Shaping a minibinder against a sigma-70 factor

The target, a Sigma-70 family RNA polymerase sigma factor from Actinomycetes: MGDDHDRFSELYAACYPDVLRFAARRTDADQARDVAAETFLIAWRRFADVPGEAERLPWLYGVARNVPANQLRGERRRERLGAQIRSARRETPAPDHAGGVAASLDVRAALDRLSDRDREVLQLVAWEGLDVAAAAMVVGCSPRTLAVRLHRARKRLEKALADEGPGIRPQSFEMRGAQS

The starting binder, 69 residues long: MKISVYAIDENGNVRDATPEEFGMTLEELLANSEIFLTEDGDLVAERTIRDKDGRLVTLAAYEEDDDDD

The predicted pose of the binder on its target:
Amino acid sequence: MGDDHDRFSELYAACYPDVLRFAARRTDADQARDVAAETFLIAWRRFADVPGEAERLPWLYGVARNVPANQLRGERRRERLGAQIRSARRETPAPDHAGGVAASLDVRAALDRLSDRDREVLQLVAWEGLDVAAAAMVVGCSPRTLAVRLHRARKRLEKALADEGPGIRPQSFEMRGAQS
Amino acid sequence: MKISVYAIDENGNVRDATPEEFGMTLEELLANSEIFLTEDGDLVAERTIRDKDGRLVTLAAYEEDDDDD
Repeated sequence: MGDDHDRFSELYAACYPDVLRFAARRTDADQARDVAAETFLIAWRRFADVPGEAERLPWLYGVARNVPANQLRGERRRERLGAQIRSARRETPAPDHAGGVAASLDVRAALDRLSDRDREVLQLVAWEGLDVAAAAMVVGCSPRTLAVRLHRARKRLEKALADEGPGIRPQSFEMRGAQS
Repeated sequence: MKISVYAIDENGNVRDATPEEFGMTLEELLANSEIFLTEDGDLVAERTIRDKDGRLVTLAAYEEDDDDD
């Protein structure tokens, strides 16, 4: 029926950039395109299951999240070689990085120290901008469970940020007198 | 093994809590809770009670990971 093709085309046009960005934040650019393509192939096959406009993007993120994790393994191997670092610098920085470059680097380092589960819920809220109900849909748990997971993940991030850098004050403290 | 307790209000807001704030011990909370394994694999004990103002509060007790040491 041509109506379903028109609706799918609108879904694709409206959501593909966001799904591609979601994937690109989690893997390299080539794999991100493959994840996005697979996501929309699944969405076409399951088009009757795609929810209404308010929930379709979280639904698509849930599909993308479950596309095979070879991309994550590949990213890990590349980091040990330094080639990943050079790649990141030529880079497509995922989020905006307007005046917050230094804070963005601190947050990225702290996020890398968290478990994959804690990082995921923080990213869904902070980078994809999802509320708790939508993030719970992506992860596949109840909103109450997600709310607690997010609370715990935020506390762990705060701890990791404190450990990541004492900031300038410790150096300023030492310059003032080399004390005890 | 460490257990952390959270209070979830009717609006879904979460805060750190202790069972003693609600007149019980941790052992009493755990003994009277429904126990679940979440999709993420966390073992959770939950109990819904009314606070002193009559509002529903869910207490959730989570087992902490070993790396909390």

The site is mostly helical, with target A147, V148 and H151 set among basic residues such as R117, R144, R149, R152 and K155. The binder meets it with strands and acidic loops. All structures and binding effects here are computed, not measured. Each candidate carries two binder replacements and is compared with the parent sequence, the best design so far.

Under T38H/D42K, predicted affinity moves downward. Binder T38 rests on target T145, and D42 forms salt bridges with target R117 and R152. Neither new residue holds a contact, and binder D40 loses its bridge to R149. Lysine is plausibly unwelcome among arginines, though the histidine may also matter.

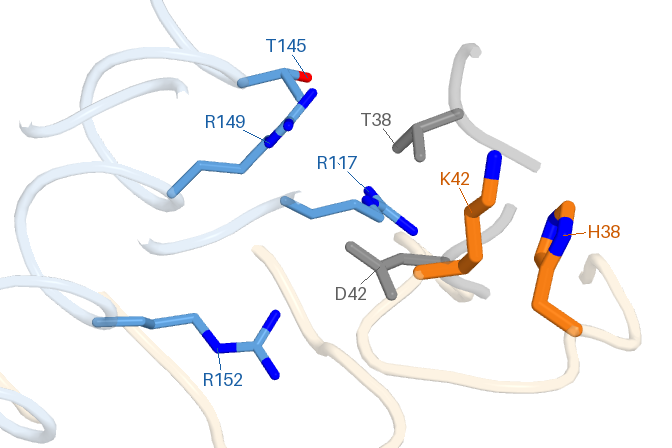
T38H/D42K near target R117, T145, R149 and R152, with old side chains gray, new ones orange and target residues blue. Throughout, dashed lines are the polar contacts of just the one model drawn; the discussion ignores those that don't recur across predictions.

The predicted effect of V14Y/R15N on binding is strongly negative. Binder V14 sits against target A147, V148 and H151, while R15 only grazes H151. The candidate has no reliable docked arrangement, so crowding by the larger tyrosine is only a guess.

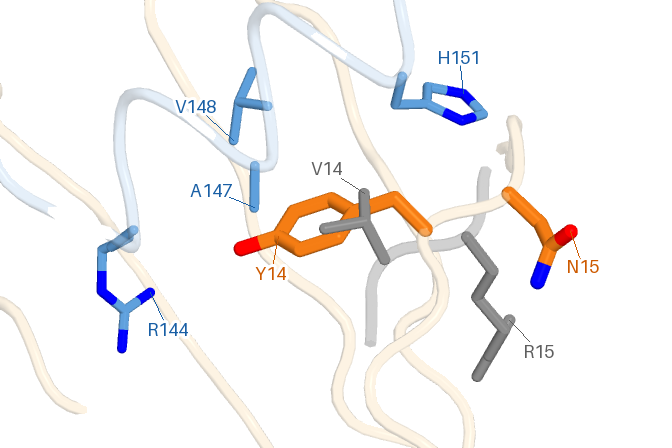
V14Y/R15N with target R144, A147, V148 and H151.

As a result of D16Q/Y62L, much predicted affinity is lost. In the parent, binder D16 hydrogen-bonds to target H151 and pairs with K155, and Y62 lies against V148 and R152. The replacements remove a charge and an aromatic ring together, and the complex cannot be modelled with confidence.

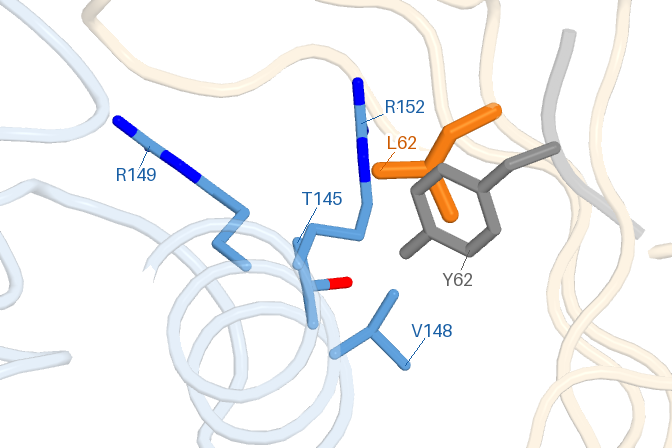
Y62L with target T145, V148, R149 and R152.

Computationally, the candidate carrying Y62W/E64L binds comparably to the parent sequence. Binder W62 keeps target V148 and R152 and adds T145 and R149, while L64 gives up the glutamate's bridges to R152 and R156. Broader packing may offset the lost charge pairs, or neither may matter much. The parent stays.

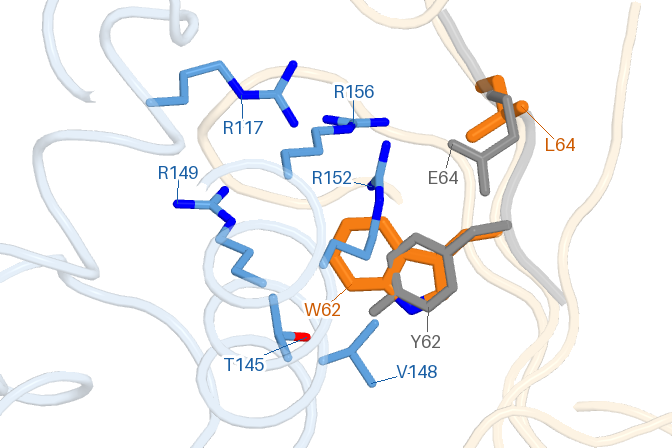
Y62W/E64L with target R117, T145, V148, R149, R152 and R156.

D16N/E46I is predicted to destabilize the complex greatly. It removes the charges that pair binder D16 with target K155 and binder E46 with target R144. No dependable placement emerges, leaving the two losses impossible to separate.

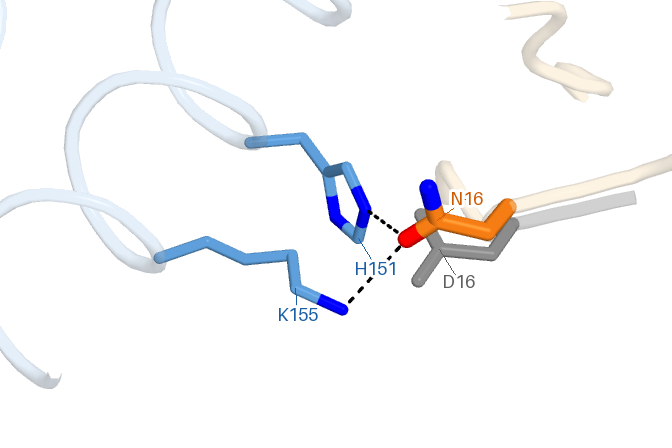
D16N with target H151 and K155.

Under L29F/A60G, predicted affinity moves upward. Neither binder position, 29 in a helix or 60 in a strand, holds a target contact before or after, so the effect is presumably indirect. The binder shifts: Y6 trades target R152 for A147, I8 leaves R144 and V148, and V14 gains packing on L150 and a backbone hydrogen bond to R154. This candidate becomes the parent sequence.

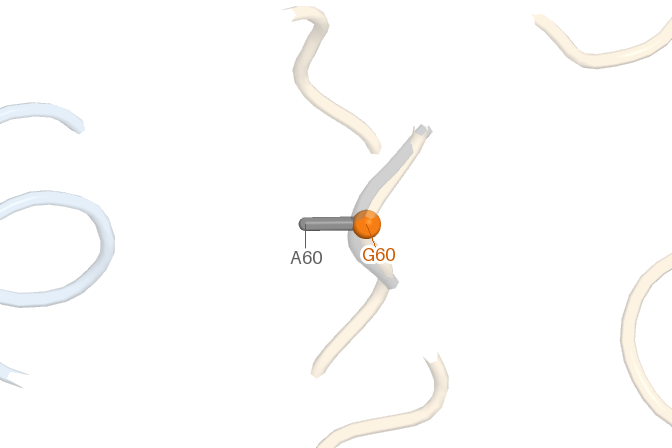
A60G, with the old binder laid onto the new pose and no target residue close enough to draw.

The predicted effect of D16N/E64D is neutral. In the shifted parent, binder D16 bonds to target H151 but lies near the like-charged E158. Asparagine keeps that hydrogen bond, and D64 keeps the bridge E64 now makes to K155. Tolerance of D16N here casts suspicion on E46I in the earlier pair, although the parent differs.

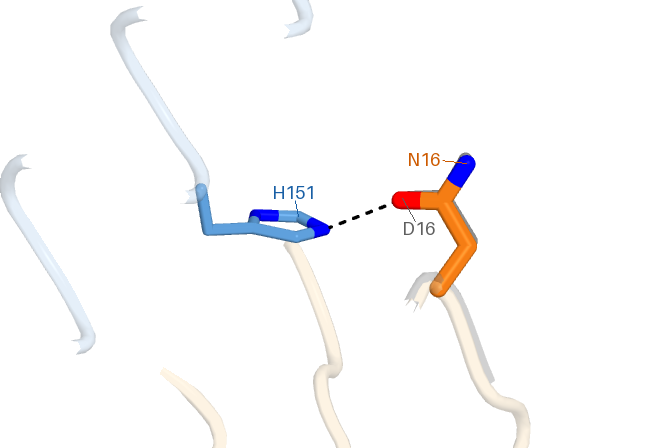
D16N with target H151.

As a result of E39R/E46H, predicted affinity falls sharply. Binder E39, in a loop, nestles against target C141, S142 and T145 and hydrogen-bonds to the latter two. Arginine manages only a bond to the G140 backbone. H46 touches target R144 but loses the salt bridge. Both acids seem suited to their surroundings, and either loss could dominate.

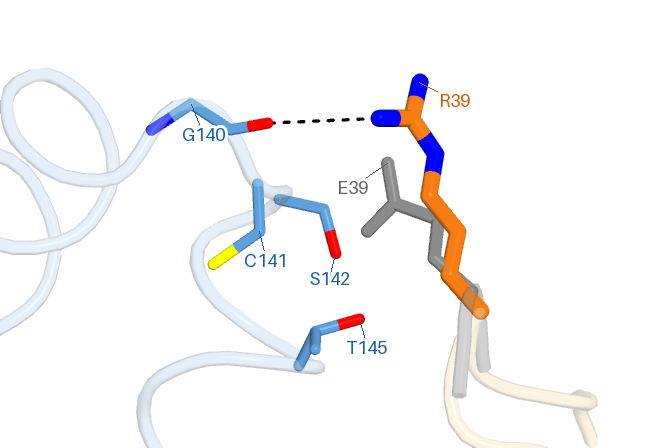
E39R with target G140, C141, S142 and T145.

Computationally, the V5Y/G12Y candidate binds far less favorably than the parent. Binder position 5 has little target contact either way. G12 makes a backbone-to-backbone hydrogen bond with target V132, which Y12 exchanges for packing on V132, P143 and R144. Binder Y6 also loses A147 and H151, and V14 loses L150, suggesting that added bulk unseats the strands.

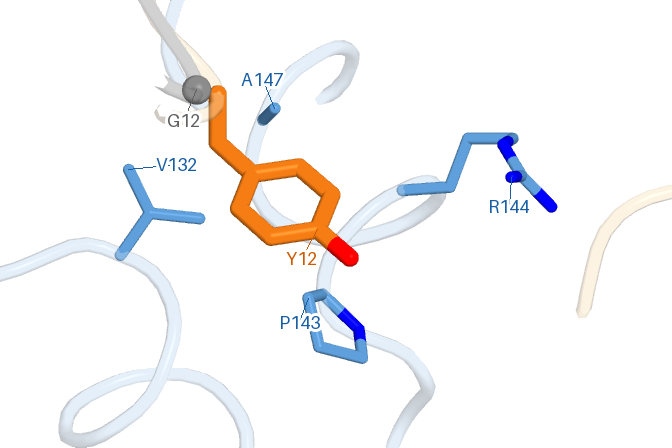
G12Y with target V132, P143, R144 and A147, the old binder laid onto the new pose.

R15G/D40E destabilizes the modelled complex. Binder position 15 remains peripheral. E40 keeps the bridges to target R117 and R149 and adds packing on T145 and R149, but its neighbor E39 stops packing on C141, S142 and T145. The longer acid may disturb the loop, or glycine may loosen its strand.

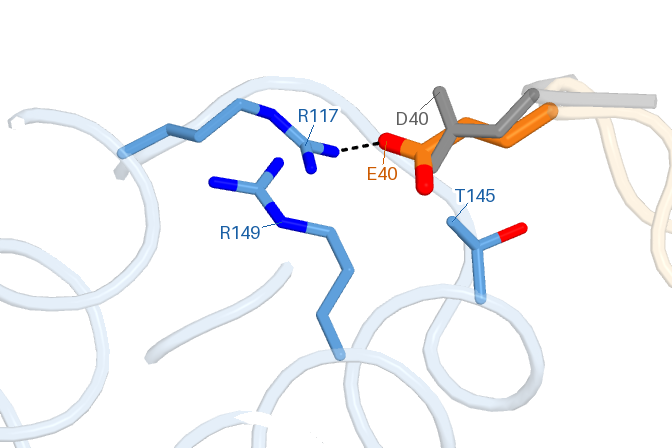
D40E with target R117, T145 and R149.

Under E39M/D42N, predicted affinity moves far downward, with no trustworthy docking. Methionine cannot reproduce binder E39's side-chain hydrogen bonds around target S142 and T145, and asparagine lacks the charge that pairs D42 with R152. Either could explain the drop.

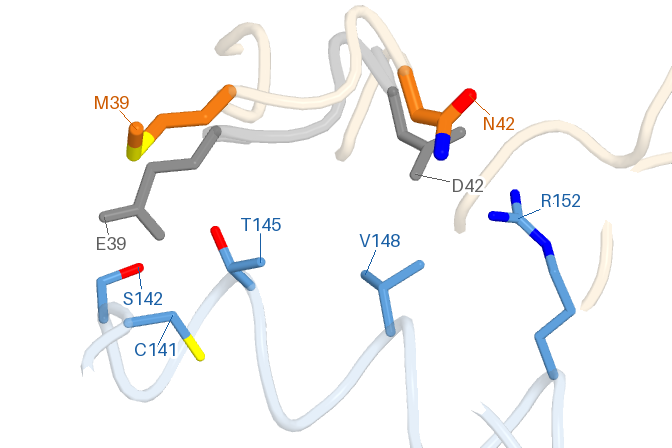
E39M/D42N laid onto the parent's pose, with target C141, S142, T145, V148 and R152.

The predicted effect of I8L/N13R is positive. Binder I8 touches target A147, whereas L8 leans on V132, the residue that G12 bonds to. N13 has no lasting contact, and R13 only brushes V125, G129 and L130. Hydrophobic packing beside the backbone bond may help, but neither replacement is tested alone. Both join the parent sequence.

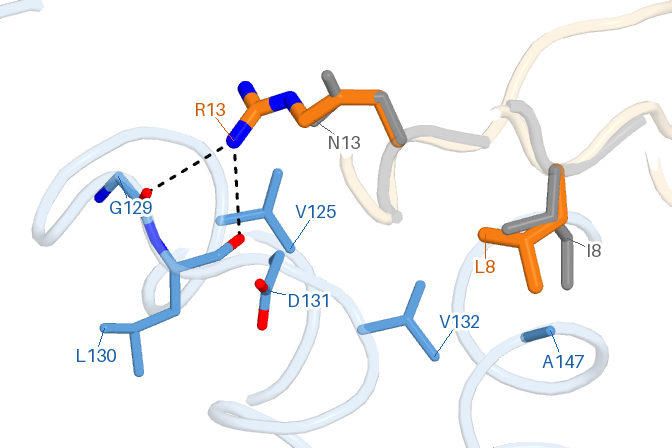
I8L/N13R with target V125, G129, L130, D131, V132 and A147.

As a result of Y6S/E64Q, predicted affinity is lost. Binder Y6 covers target A147, V148 and H151, but serine reaches only H151, and binder V14 loses A147 and H151 too. Q64 lets go of K155. Since an earlier candidate tolerates an uncharged residue at 64, the missing ring is the likelier cause.

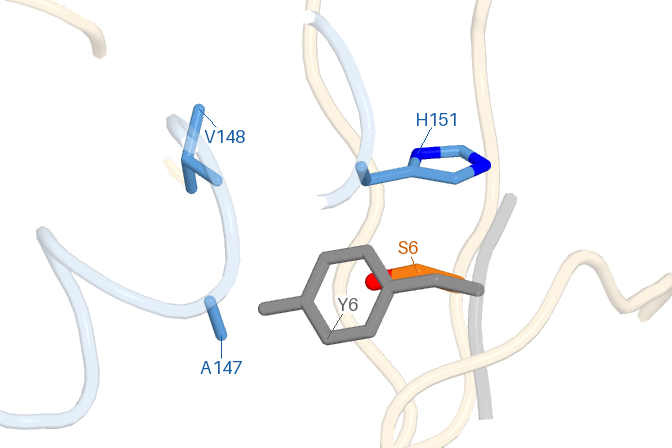
Y6S with target A147, V148 and H151.

Computationally, the S33A/D65T candidate binds about as well as the parent, which stays. Binder position 33 is out of contact either way. D65 bridges to target R152 and R156, which threonine merely skims, so these charge pairs near the binder's tail appear dispensable.

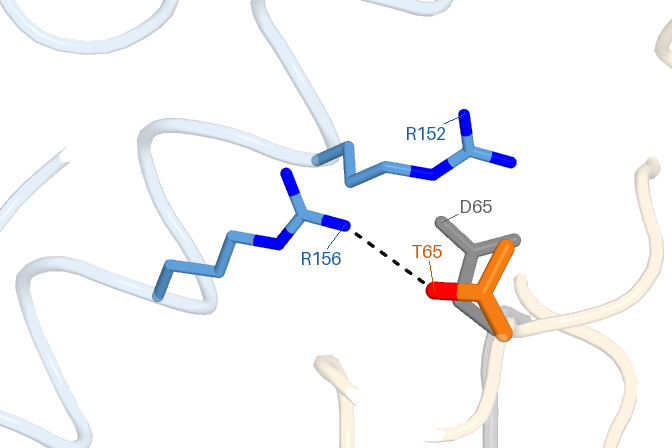
D65T with target R152 and R156.

D16S/E64L leaves the predicted stability of the complex about unchanged. Binder S16 preserves the hydrogen bond to target H151, while L64 abandons the K155 bridge. Binder S4 picks up H151 and D68 pairs with R152, perhaps compensating. Neither replacement is kept.

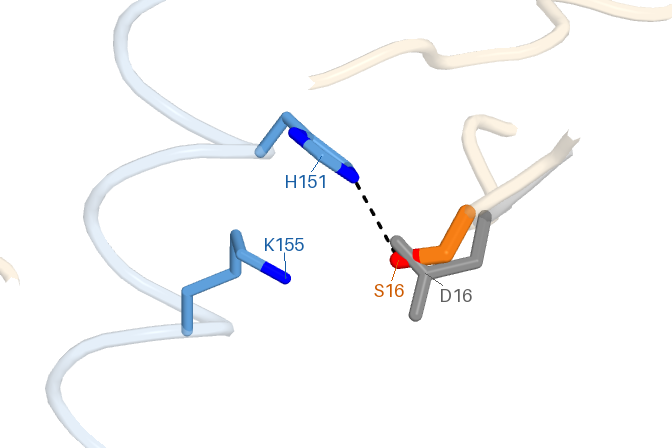
D16S with target H151 and K155.

Under Y62T/E64W, predicted affinity hardly moves. Binder Y62 lies across target V148, H151 and R152, bonding to H151 and the R152 backbone, while threonine offers only a hydrogen bond to R152. However, W64 spreads over R152, K155 and R156, and binder T38 and D42 reach V148, possibly making up for the lost ring. The parent is retained.

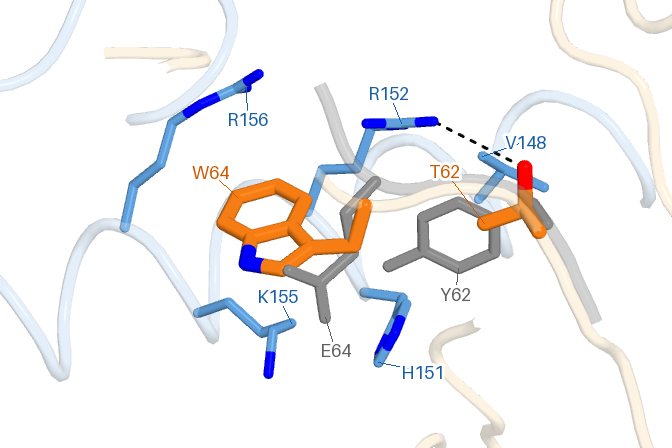
Y62T/E64W with target V148, H151, R152, K155 and R156.

The predicted effect of D40R/Y62A is strongly negative. Binder R40 puts a positive charge beside target R117, where aspartate bridges to both R117 and R149. A62 scarcely reaches V148 and R152, and binder E39 loses contacts with C141 and S142. Repulsion and lost packing probably both contribute.

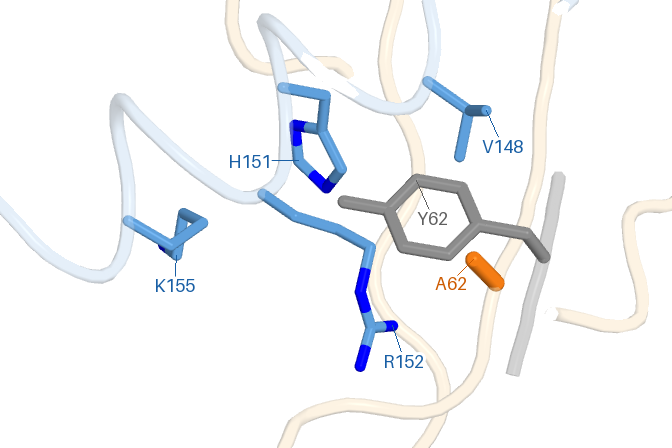
Y62A with target V148, H151, R152 and K155.

The best design carries I8L/N13R/L29F/A60G. It has a confidently modelled interface and is predicted to bind far better than the start.

Its sequence: MKISVYALDENGRVRDATPEEFGMTLEEFLANSEIFLTEDGDLVAERTIRDKDGRLVTLGAYEEDDDDD

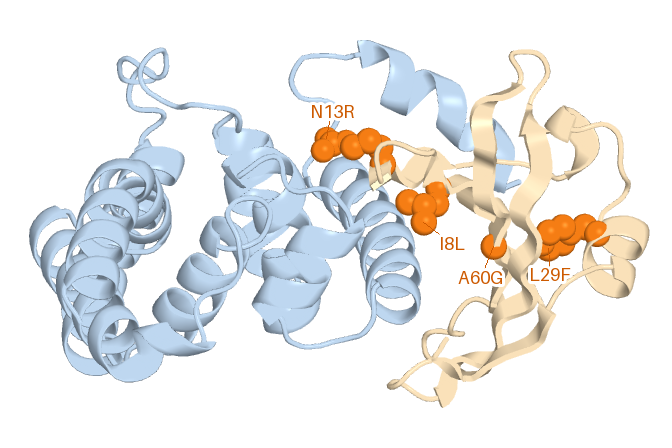
The final complex, target pale blue and binder pale orange, with side chains that differ from the start as orange spheres.

The predictions favor a binder that covers target A147, V148, L150 and H151 with an aromatic residue at 6 and a compact hydrophobic one at 14. Position 62 suits tyrosine or tryptophan, and a smaller residue is tolerated only alongside W64. At target V132, they favor leucine at 8 and glycine at 12, accompanied by R13. F29 and G60 belong too, apparently by changing how the binder sits.

Around this center, the predictions favor binder acids: E39 at target S142 and T145, D40 at R117 and R149, D42 at R152, and E46 at R144. Small polar residues that bond to H151 suffice at 16 in the shifted binder, and the charges at 64 and 65 look optional. Because the replacements come in pairs, each preference is an inference, but the changes to avoid appear to be removing or reversing the central acids, lengthening D40, shrinking Y6, and adding bulk at 12 or 14.